# Side-chain changes in a minibinder against a bacterial Hsp90 activator homologue

This site asks a binder to deal with charge and grease at once. Acidic side chains and a loop arginine lie among aromatic and aliphatic patches, so covering the nonpolar surface risks taking water from groups that then need new partners. The target is a bacterial Activator of Hsp90 ATPase homologue 1/2-like C-terminal domain-containing protein, and the binder is a helical protein of 77 residues. All structures and outcomes here are computed, not measured.

Target sequence: MTTAADTERRTERTMEKVFEIYIRTTPERLWEAITDTEMRSKYTFGTRIHTEWTPGARVEVGHPRTDGPLSEGEILEVDPPRRLVQTMRALWSDDVKAEGFSRITWEIQAISVDSCRLTVIHDQLREGANDELYGGWPMILSGLKTLLETGELLTTPGSLMYDS

Starting binder: GEAKRLLDELISALENDPKKNSESVRRIKSLAKQARKANREGDRERVIDLLQDALVWTSPPPDFYIMVIKIAEAVLQ

Folding the sequences together gives this model.
């Protein structure tokens, strides 16, 4: 017999996606890459994050080529250079808006003097959530690693910006 | 030329994508079709502008991102 409690469990926000990479950098450099709007845009498809980086602060993420924000959220925890927790609600389509808020946790662990493990936990997702919410993480994290280890962009060749 | 061939390939891939009815894929497809028209008209600057718009929507999977970049490279040759 399917009960109301069973139905509620099936719609609970219990799904999580965990991404973990190792980067030749320091915790402070990695923290800067996550929290500096210009650096972040280089590996996040040109998006721009706007927030005061304090618990309770509103987060908005936009893009110069779009009207209005692509996502909204709130900062929950900020412990530089180790841990950042925020919420996120995607706004780029009605389908993703309907998914509501989820949570993103960034954890930085020094492994050696010049290497880190970065763990991104995207949780409080609806079971079966639209994978547009989290499917970009592999490319984003690959771009972050490439940027910090080489100084070069993975996702946006400079040639598109300098053709004149 | 090369840009036309690559644009045709991108549009075909978008039309056959399992998520072809999603807003993201539809947006990329609309931009790609506009870029194909601009390319036929020789409007190189407009092609690049449309491809930059398309990159906004390519986050998953990365295959479309790569295809868009290759078209841009062909246009800039």
């Amino acid at each position: 017999m399917t009960t109301a409690a069973d139905t509620e469990r099936r719609t609970e926000r219990t799904m999580e996606k965990v991404f973990e990479i190792y980067i030749r950098t320091t915790p402070e450099r990695l923290w800067e890459a996550i929290t500096d709007t210009e650096m972040r845009s280089k590996y996040t498809f040109g998006t721009r994050i706007h927030t005061e980086w304090t618990p309770g602060a509103r987060v908005e993420v936009g893009h110069p080529r779009t009207d209005g924000p692509l996502s909204e959220g709130e900062i929950l925890e900020v412990d530089p250079p180790r841990r950042l927790v925020q919420t996120m609600r995607a706004l780029w389509s009605d389908d993703v808006k309907a998914e509501g808020f989820s949570r993103i946790t960034w954890e930085i662990q020094a492994i050696s003097v010049d290497s880190c493990r970065l763990t991104v936990i995207h949780d409080q997702l609806r079971e079966g959530a639209n994978d547009e919410l989290y499917g970009g993480w592999p490319m984003i994290l690959s771009g972050l690693k490439t940027l910090l280890e080489t100084g070069e962009l993975l996702t946006t060749p400079g040639s598109l910006m300098y053709d004149s | 030329g090369e840009a036309k061939r690559l644009l045709d390939e991108l549009i075909s891939a978008l039309e056959n994508d399992p998520k072809k009815n999603s807003e993201s894929v539809r947006r990329i497809k609309s931009l790609a079709k506009q870029a194909r028209k601009a390319n036929r008209e020789g409007d190189r600057e407009r092609v690049i502008d449309l491809l930059q718009d398309a990159l906004v929507w390519t986050s998953p999977p990365p295959d479309f991102y790569i295809m868009v970049i290759k078209i841009a490279e062909a246009v800039l040759q």

Each variant changes the running best, initially the starting binder, and is compared with it. Changed residues always belong to the binder, and the partners they touch to the target.

## E23N + D53Y

Binder E23, in helix 2, hydrogen-bonds to target S93 and the D94 backbone, while D53, in helix 3, forms a salt bridge with target R65. The pair of changes is predicted to weaken binding greatly. No reliable pose emerges. Losing the salt bridge is a plausible cause, but the two changes cannot be separated here.

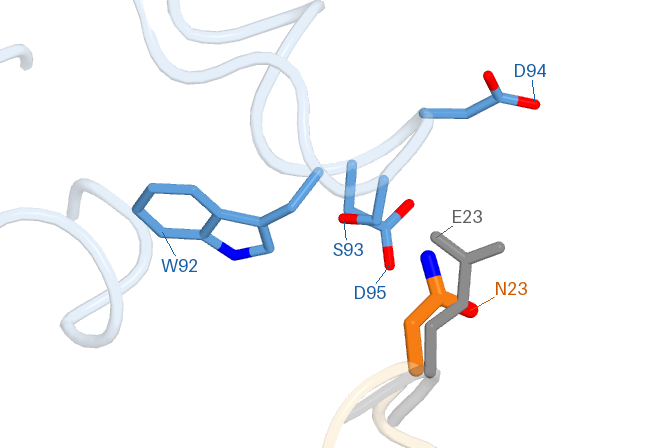
E23N laid onto the earlier pose, with the old side chain gray, the new one orange, and target W92, S93, D94 and D95 blue. These views use one predicted model apiece and draw its polar contacts as dashes; some don't hold up in repeat predictions, and the text doesn't count them.

## D53V

Here D53 changes alone, from an acid that lies against target R65 and pairs with its charge to a branched hydrocarbon. The result is a probable large impairment. The binder cannot be placed with confidence, which suggests that it depends on a well-positioned carboxylate beside that arginine.

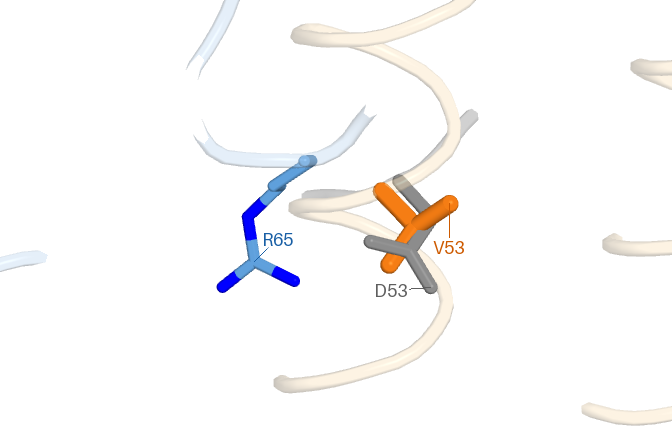
D53V laid onto the earlier pose, beside target R65.

## R27L + Q52E

Binder R27 hydrogen-bonds to the backbone of target W92, and Q52 both rests against and hydrogen-bonds to target R65. The variant is predicted to bind much worse, and its pose is uncertain. Leucine cannot donate a side-chain hydrogen bond, and any attraction between the new glutamate and R65 apparently fails to rescue the pair.

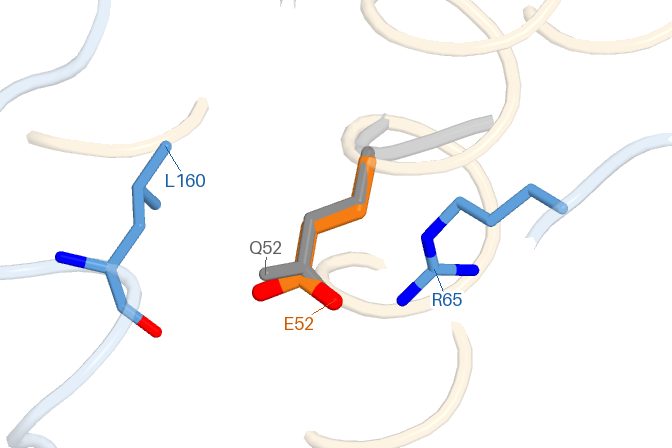
Q52E superimposed on the earlier pose, with target R65 and L160.

## S59T

Binder S59, in helix 3, sits against target F45. Judged against the running best, the variant's modelled hold is neither firmer nor looser, and serine stays. Threonine makes no consistent target contact, so this particular touch on F45 probably contributes little.

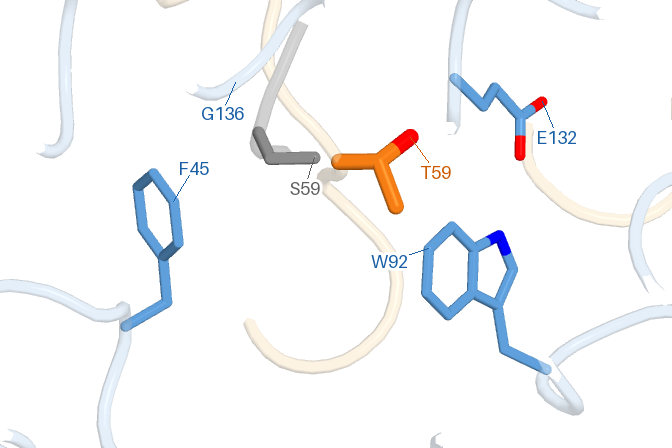
S59T with target F45, W92, E132 and G136.

## S24H + D49P

Binder S24 hydrogen-bonds to target E132, and D49 holds target R65 through both a salt bridge and a backbone hydrogen bond. With these changes, the binder likely ranks far below the running best. There is no dependable pose to inspect. Proline removes the charge and could distort helix 3, while histidine may be too bulky for the serine's place.

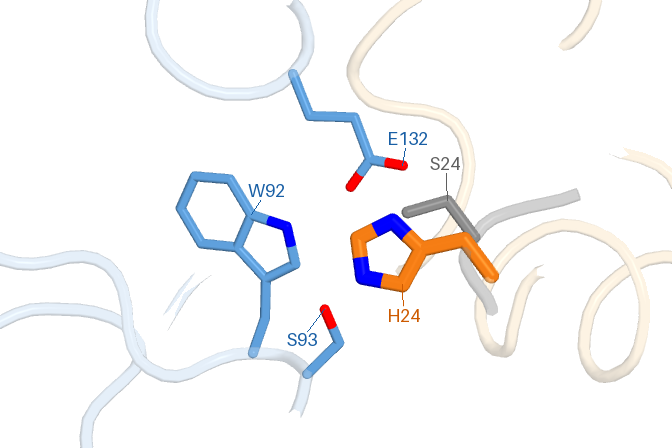
S24H with target W92, S93 and E132.

## V56E + A72V

Binder V56 nestles against target H63 and R65, and A72, in helix 4, meets target L160. The changes leave a much weaker predicted binder with no settled placement. Burying a glutamate where valine fits could be costly even near an arginine, though crowding at position 72 is also possible.

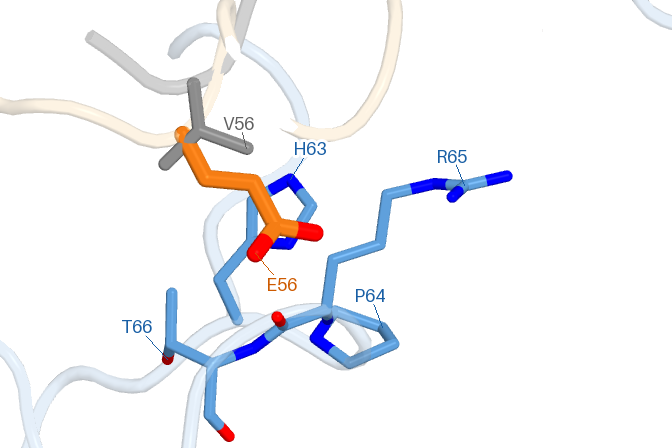
V56E laid onto the earlier pose, with target H63, P64, R65 and T66.

## K19R + I69M

Binder K19 reaches from a loop to form a salt bridge with target D131, and I69 lies against target P157. In the calculations, this pair weakens binding. The pose is too uncertain to show why. Charge and hydrophobicity are both preserved, so side-chain shape may matter at one or both positions.

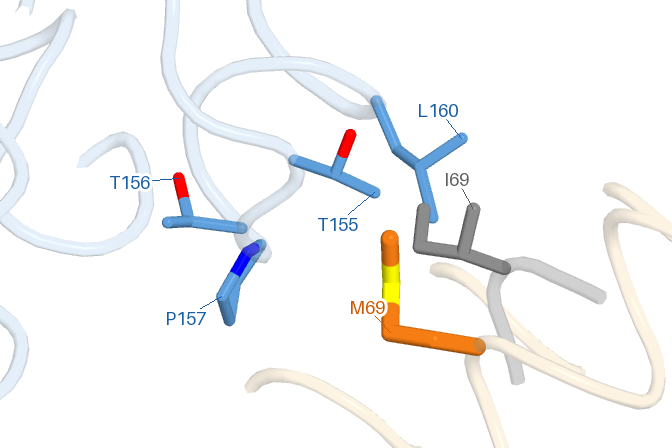
I69M with target T155, T156, P157 and L160.

## D53E + I69V

This variant lengthens the acid paired with target R65 and shortens the side chain resting on target P157. A large impairment is probable, and the binder has no trustworthy pose. Glutamate may carry its charge beyond the best position for the salt bridge, although this variant alone cannot clear the valine.

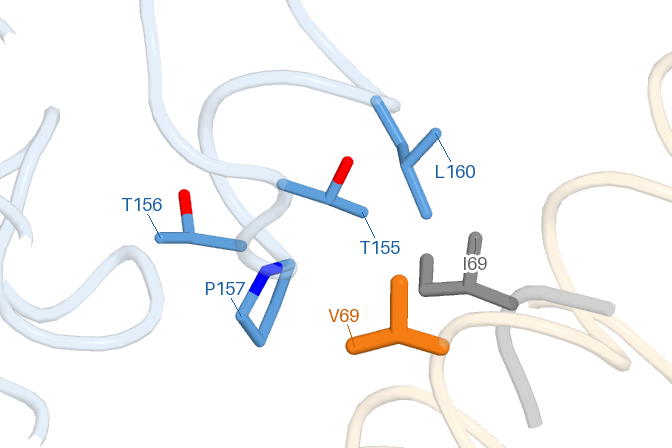
I69V with target T155, T156, P157 and L160.

## E23D + L76K

Binder E23 engages target S93 and the D94 backbone, whereas L76 only grazes target S159. The pair is a probable wash and is not kept. D23 still touches S93 and bonds to the D94 backbone, but loses the S93 hydrogen bond and sits near D94's negative charge. K76 brushes target D163. The surviving contacts seem sufficient.

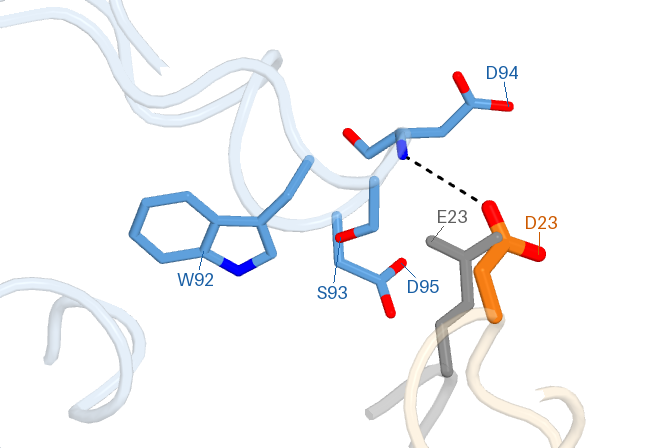
E23D with target W92, S93, D94 and D95.

## R44N + I48F

In helix 3, binder R44 has no regular partner on the target, and I48 only skims target L160. The variant is expected to bind worse, and its placement is unresolved. Such sparse contacts do not explain the loss; an effect on the helix itself is possible.

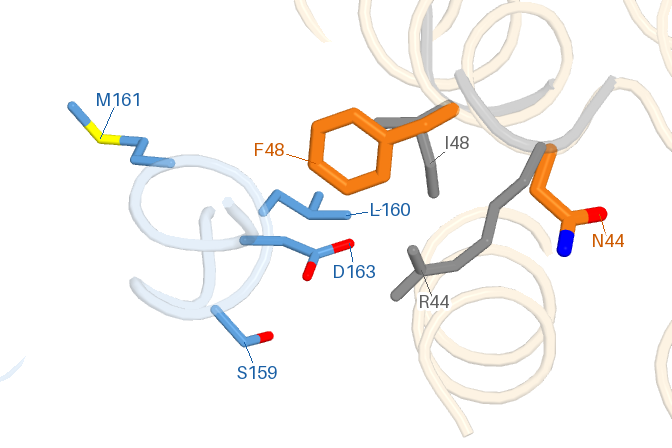
R44N and I48F on the earlier pose, with target S159, L160, M161 and D163.

## K33E + I69V

Binder K33, in helix 2, makes no lasting target contact, while I69 covers target P157. Against the running best, this variant's computed hold is firmer, and both changes are carried forward. V69 still meets P157, and E33 finds no partner, so the contacts offer no explanation; the charge reversal might act indirectly. Since valine is tolerated here, D53E becomes the likelier culprit in D53E + I69V.

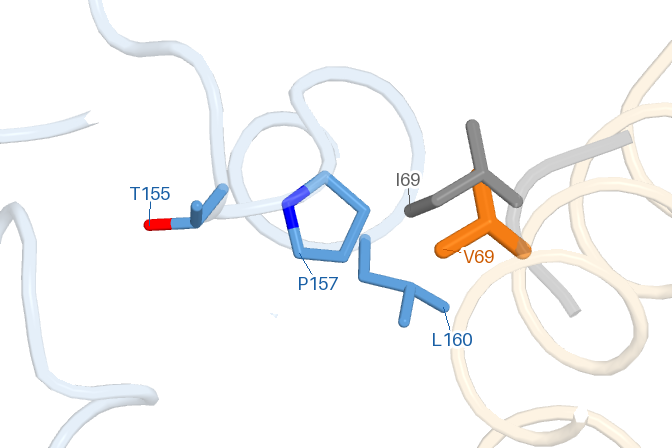
I69V with target T155, P157 and L160.

## S24K + P60N

Binder S24 hydrogen-bonds to target E132, and the loop residue P60 lies over target E132 and G135. With these changes, the binder likely ranks below the running best. K24 leans on target W92 and E132 without forming a salt bridge, and N60 touches G135 and bonds to the D131 backbone. The new contacts apparently do not repay the loss of proline's rigidity, the serine's hydrogen bond or binder E23's bond to the target D94 backbone, which also disappears.

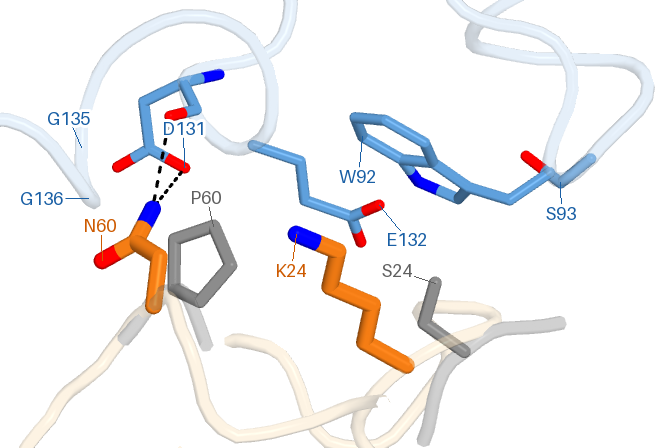
S24K and P60N with target W92, D131, E132 and G135.

## V69L + E73K

Binder V69 rests on target P157, and E73, a turn further along helix 4, has no stable target contact. The pair leaves a far weaker binder in the prediction, without a credible pose. Leucine's different branching may fit poorly, or the charge reversal may unsettle the helix.

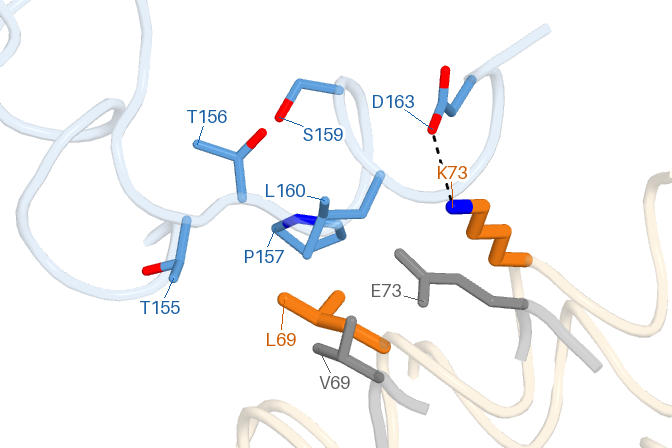
V69L and E73K with target T155, P157, L160 and D163.

## P61F

Binder P61, in the loop between helices 3 and 4, makes no persistent contact with the target. Phenylalanine here is predicted to strengthen binding greatly, and it joins the running best. F61 lies against target E132. Elsewhere, binder P60 gains contact with target W92, P62 with target G135, and L76 with target L160. The larger side chain probably adds useful surface, and removing proline may also let the loop seat its neighbours better.

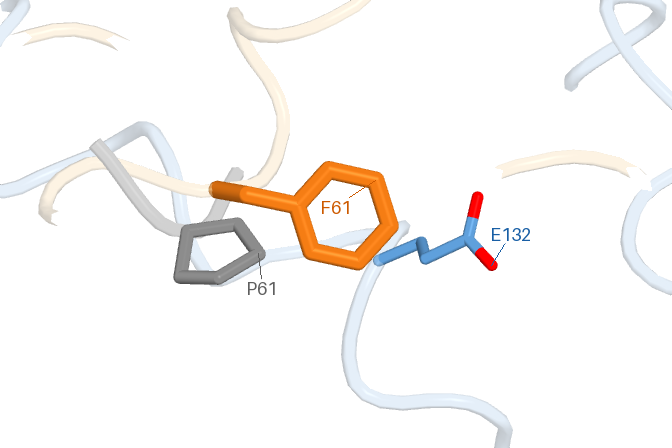
P61F beside target E132.

## P62R

Binder P62, at the start of helix 4, sits on target G135. Arginine is a probable impairment. It only brushes target G135 and P138, while binder Q52 shifts from target L160 to M161 and binder A72 loses L160. A compact ring seems to suit the exposed backbone at a glycine better than a long, charged chain does.

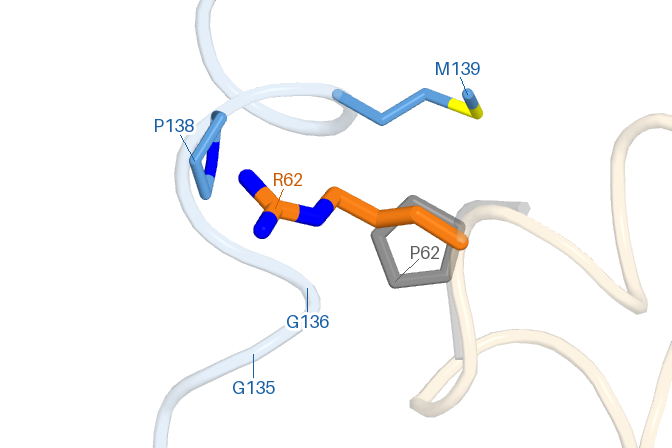
P62R with target G135, G136, P138 and M139.

## F61I + V69I

Binder F61 lies against target E132, while V69 now only just reaches target T155 and P157. The variant is predicted to bind better and becomes the running best. I61 keeps the E132 contact, so an aromatic ring appears unnecessary, and the restored I69 sits properly against P157. Its extra carbon may close a gap, but either change could supply the gain.

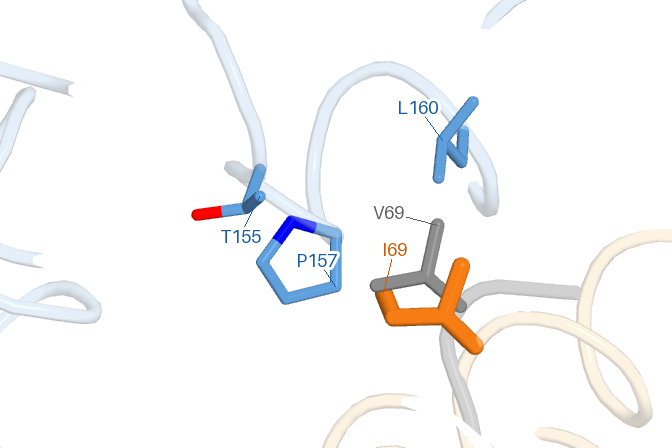
V69I with target T155, P157 and L160.

## E23D + E73D

Binder E23 touches target S93 and bonds to the D94 backbone, while E73 grazes target L160. With both acids shortened, the binder likely ranks alongside the running best, which stays as it is. D23 adds hydrogen bonds with target D95 but also approaches its negative charge. D73 has no regular contact, and binder K19 loses a hydrogen bond to target N130. Gains and costs plausibly cancel.

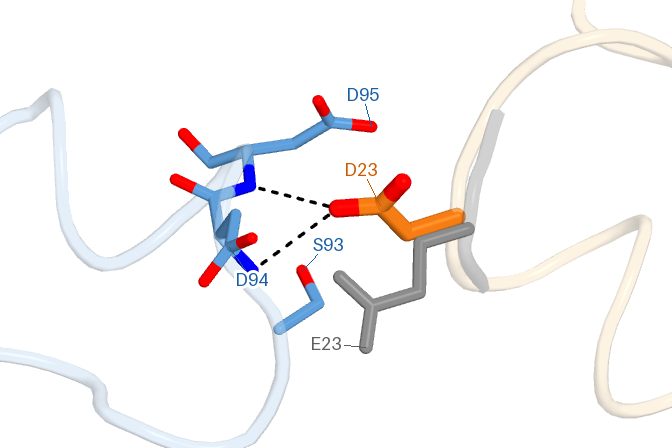
E23D with target S93, D94 and D95.

## R44Y

Binder R44, in helix 3, has no consistent target partner. Tyrosine leaves an about equally good predicted binder and is not adopted. Y44 also finds no partner, which probably explains the indifference. A new hydrogen bond from binder Y65 to target T156 brings no evident benefit.

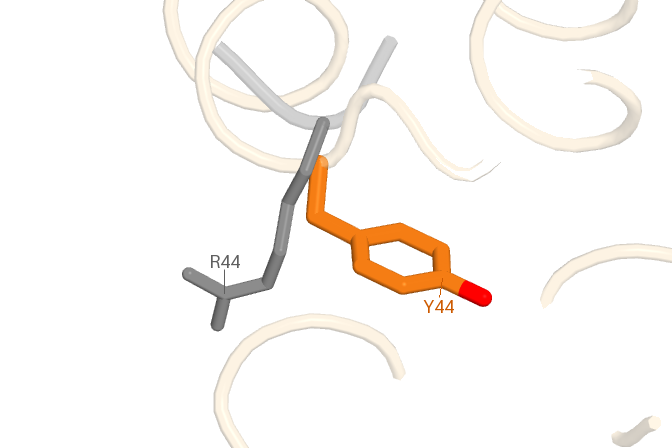
R44Y, with no target residue close enough to be drawn.

## The resulting design and what the target wants

The best design overall comes from the F61I + V69I variant. It differs from the start by K33E + P61I and is predicted to bind far better.

Final binder: GEAKRLLDELISALENDPKKNSESVRRIKSLAEQARKANREGDRERVIDLLQDALVWTSPIPDFYIMVIKIAEAVLQ

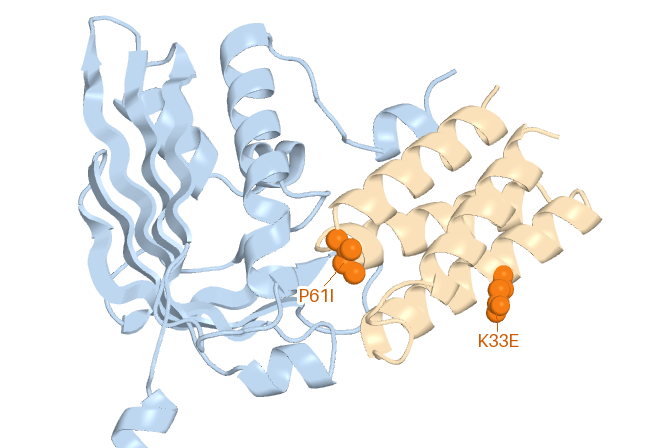
The final complex, with the target pale blue, the binder pale orange and side chains that differ from the start as orange spheres.

The predictions favor a closely fitted polar cluster around target R65, made of binder D49, Q52 and D53. The evidence is clearest for aspartate at 53: every variant replacing it fares far worse, including one that changes nothing else. Beside this cluster, binder V56 covers target H63 and R65, and binder W57 covers target T66, L70 and W92, although W57 is never varied.

They also favor a substantial hydrophobic side chain at binder position 61, isoleucine or phenylalanine, against target E132, with the flanking prolines retained. In helix 4, isoleucine or valine at 69 suits target P157, while binder Y65 meets target F45 and M139, and binder L76 meets target L160. Binder K19, S24 and R27 provide polar links to target D131, E132 and the W92 backbone, respectively, and position 23 accepts either acid.

The changes to avoid, on these predictions, are those that disturb the R65 cluster or put arginine at 62. Paired changes also cast doubt on charge at 56, bulk at 24, and leucine or methionine at 69. Matching a residue's chemical class is no guarantee here, since length and branching appear to matter too.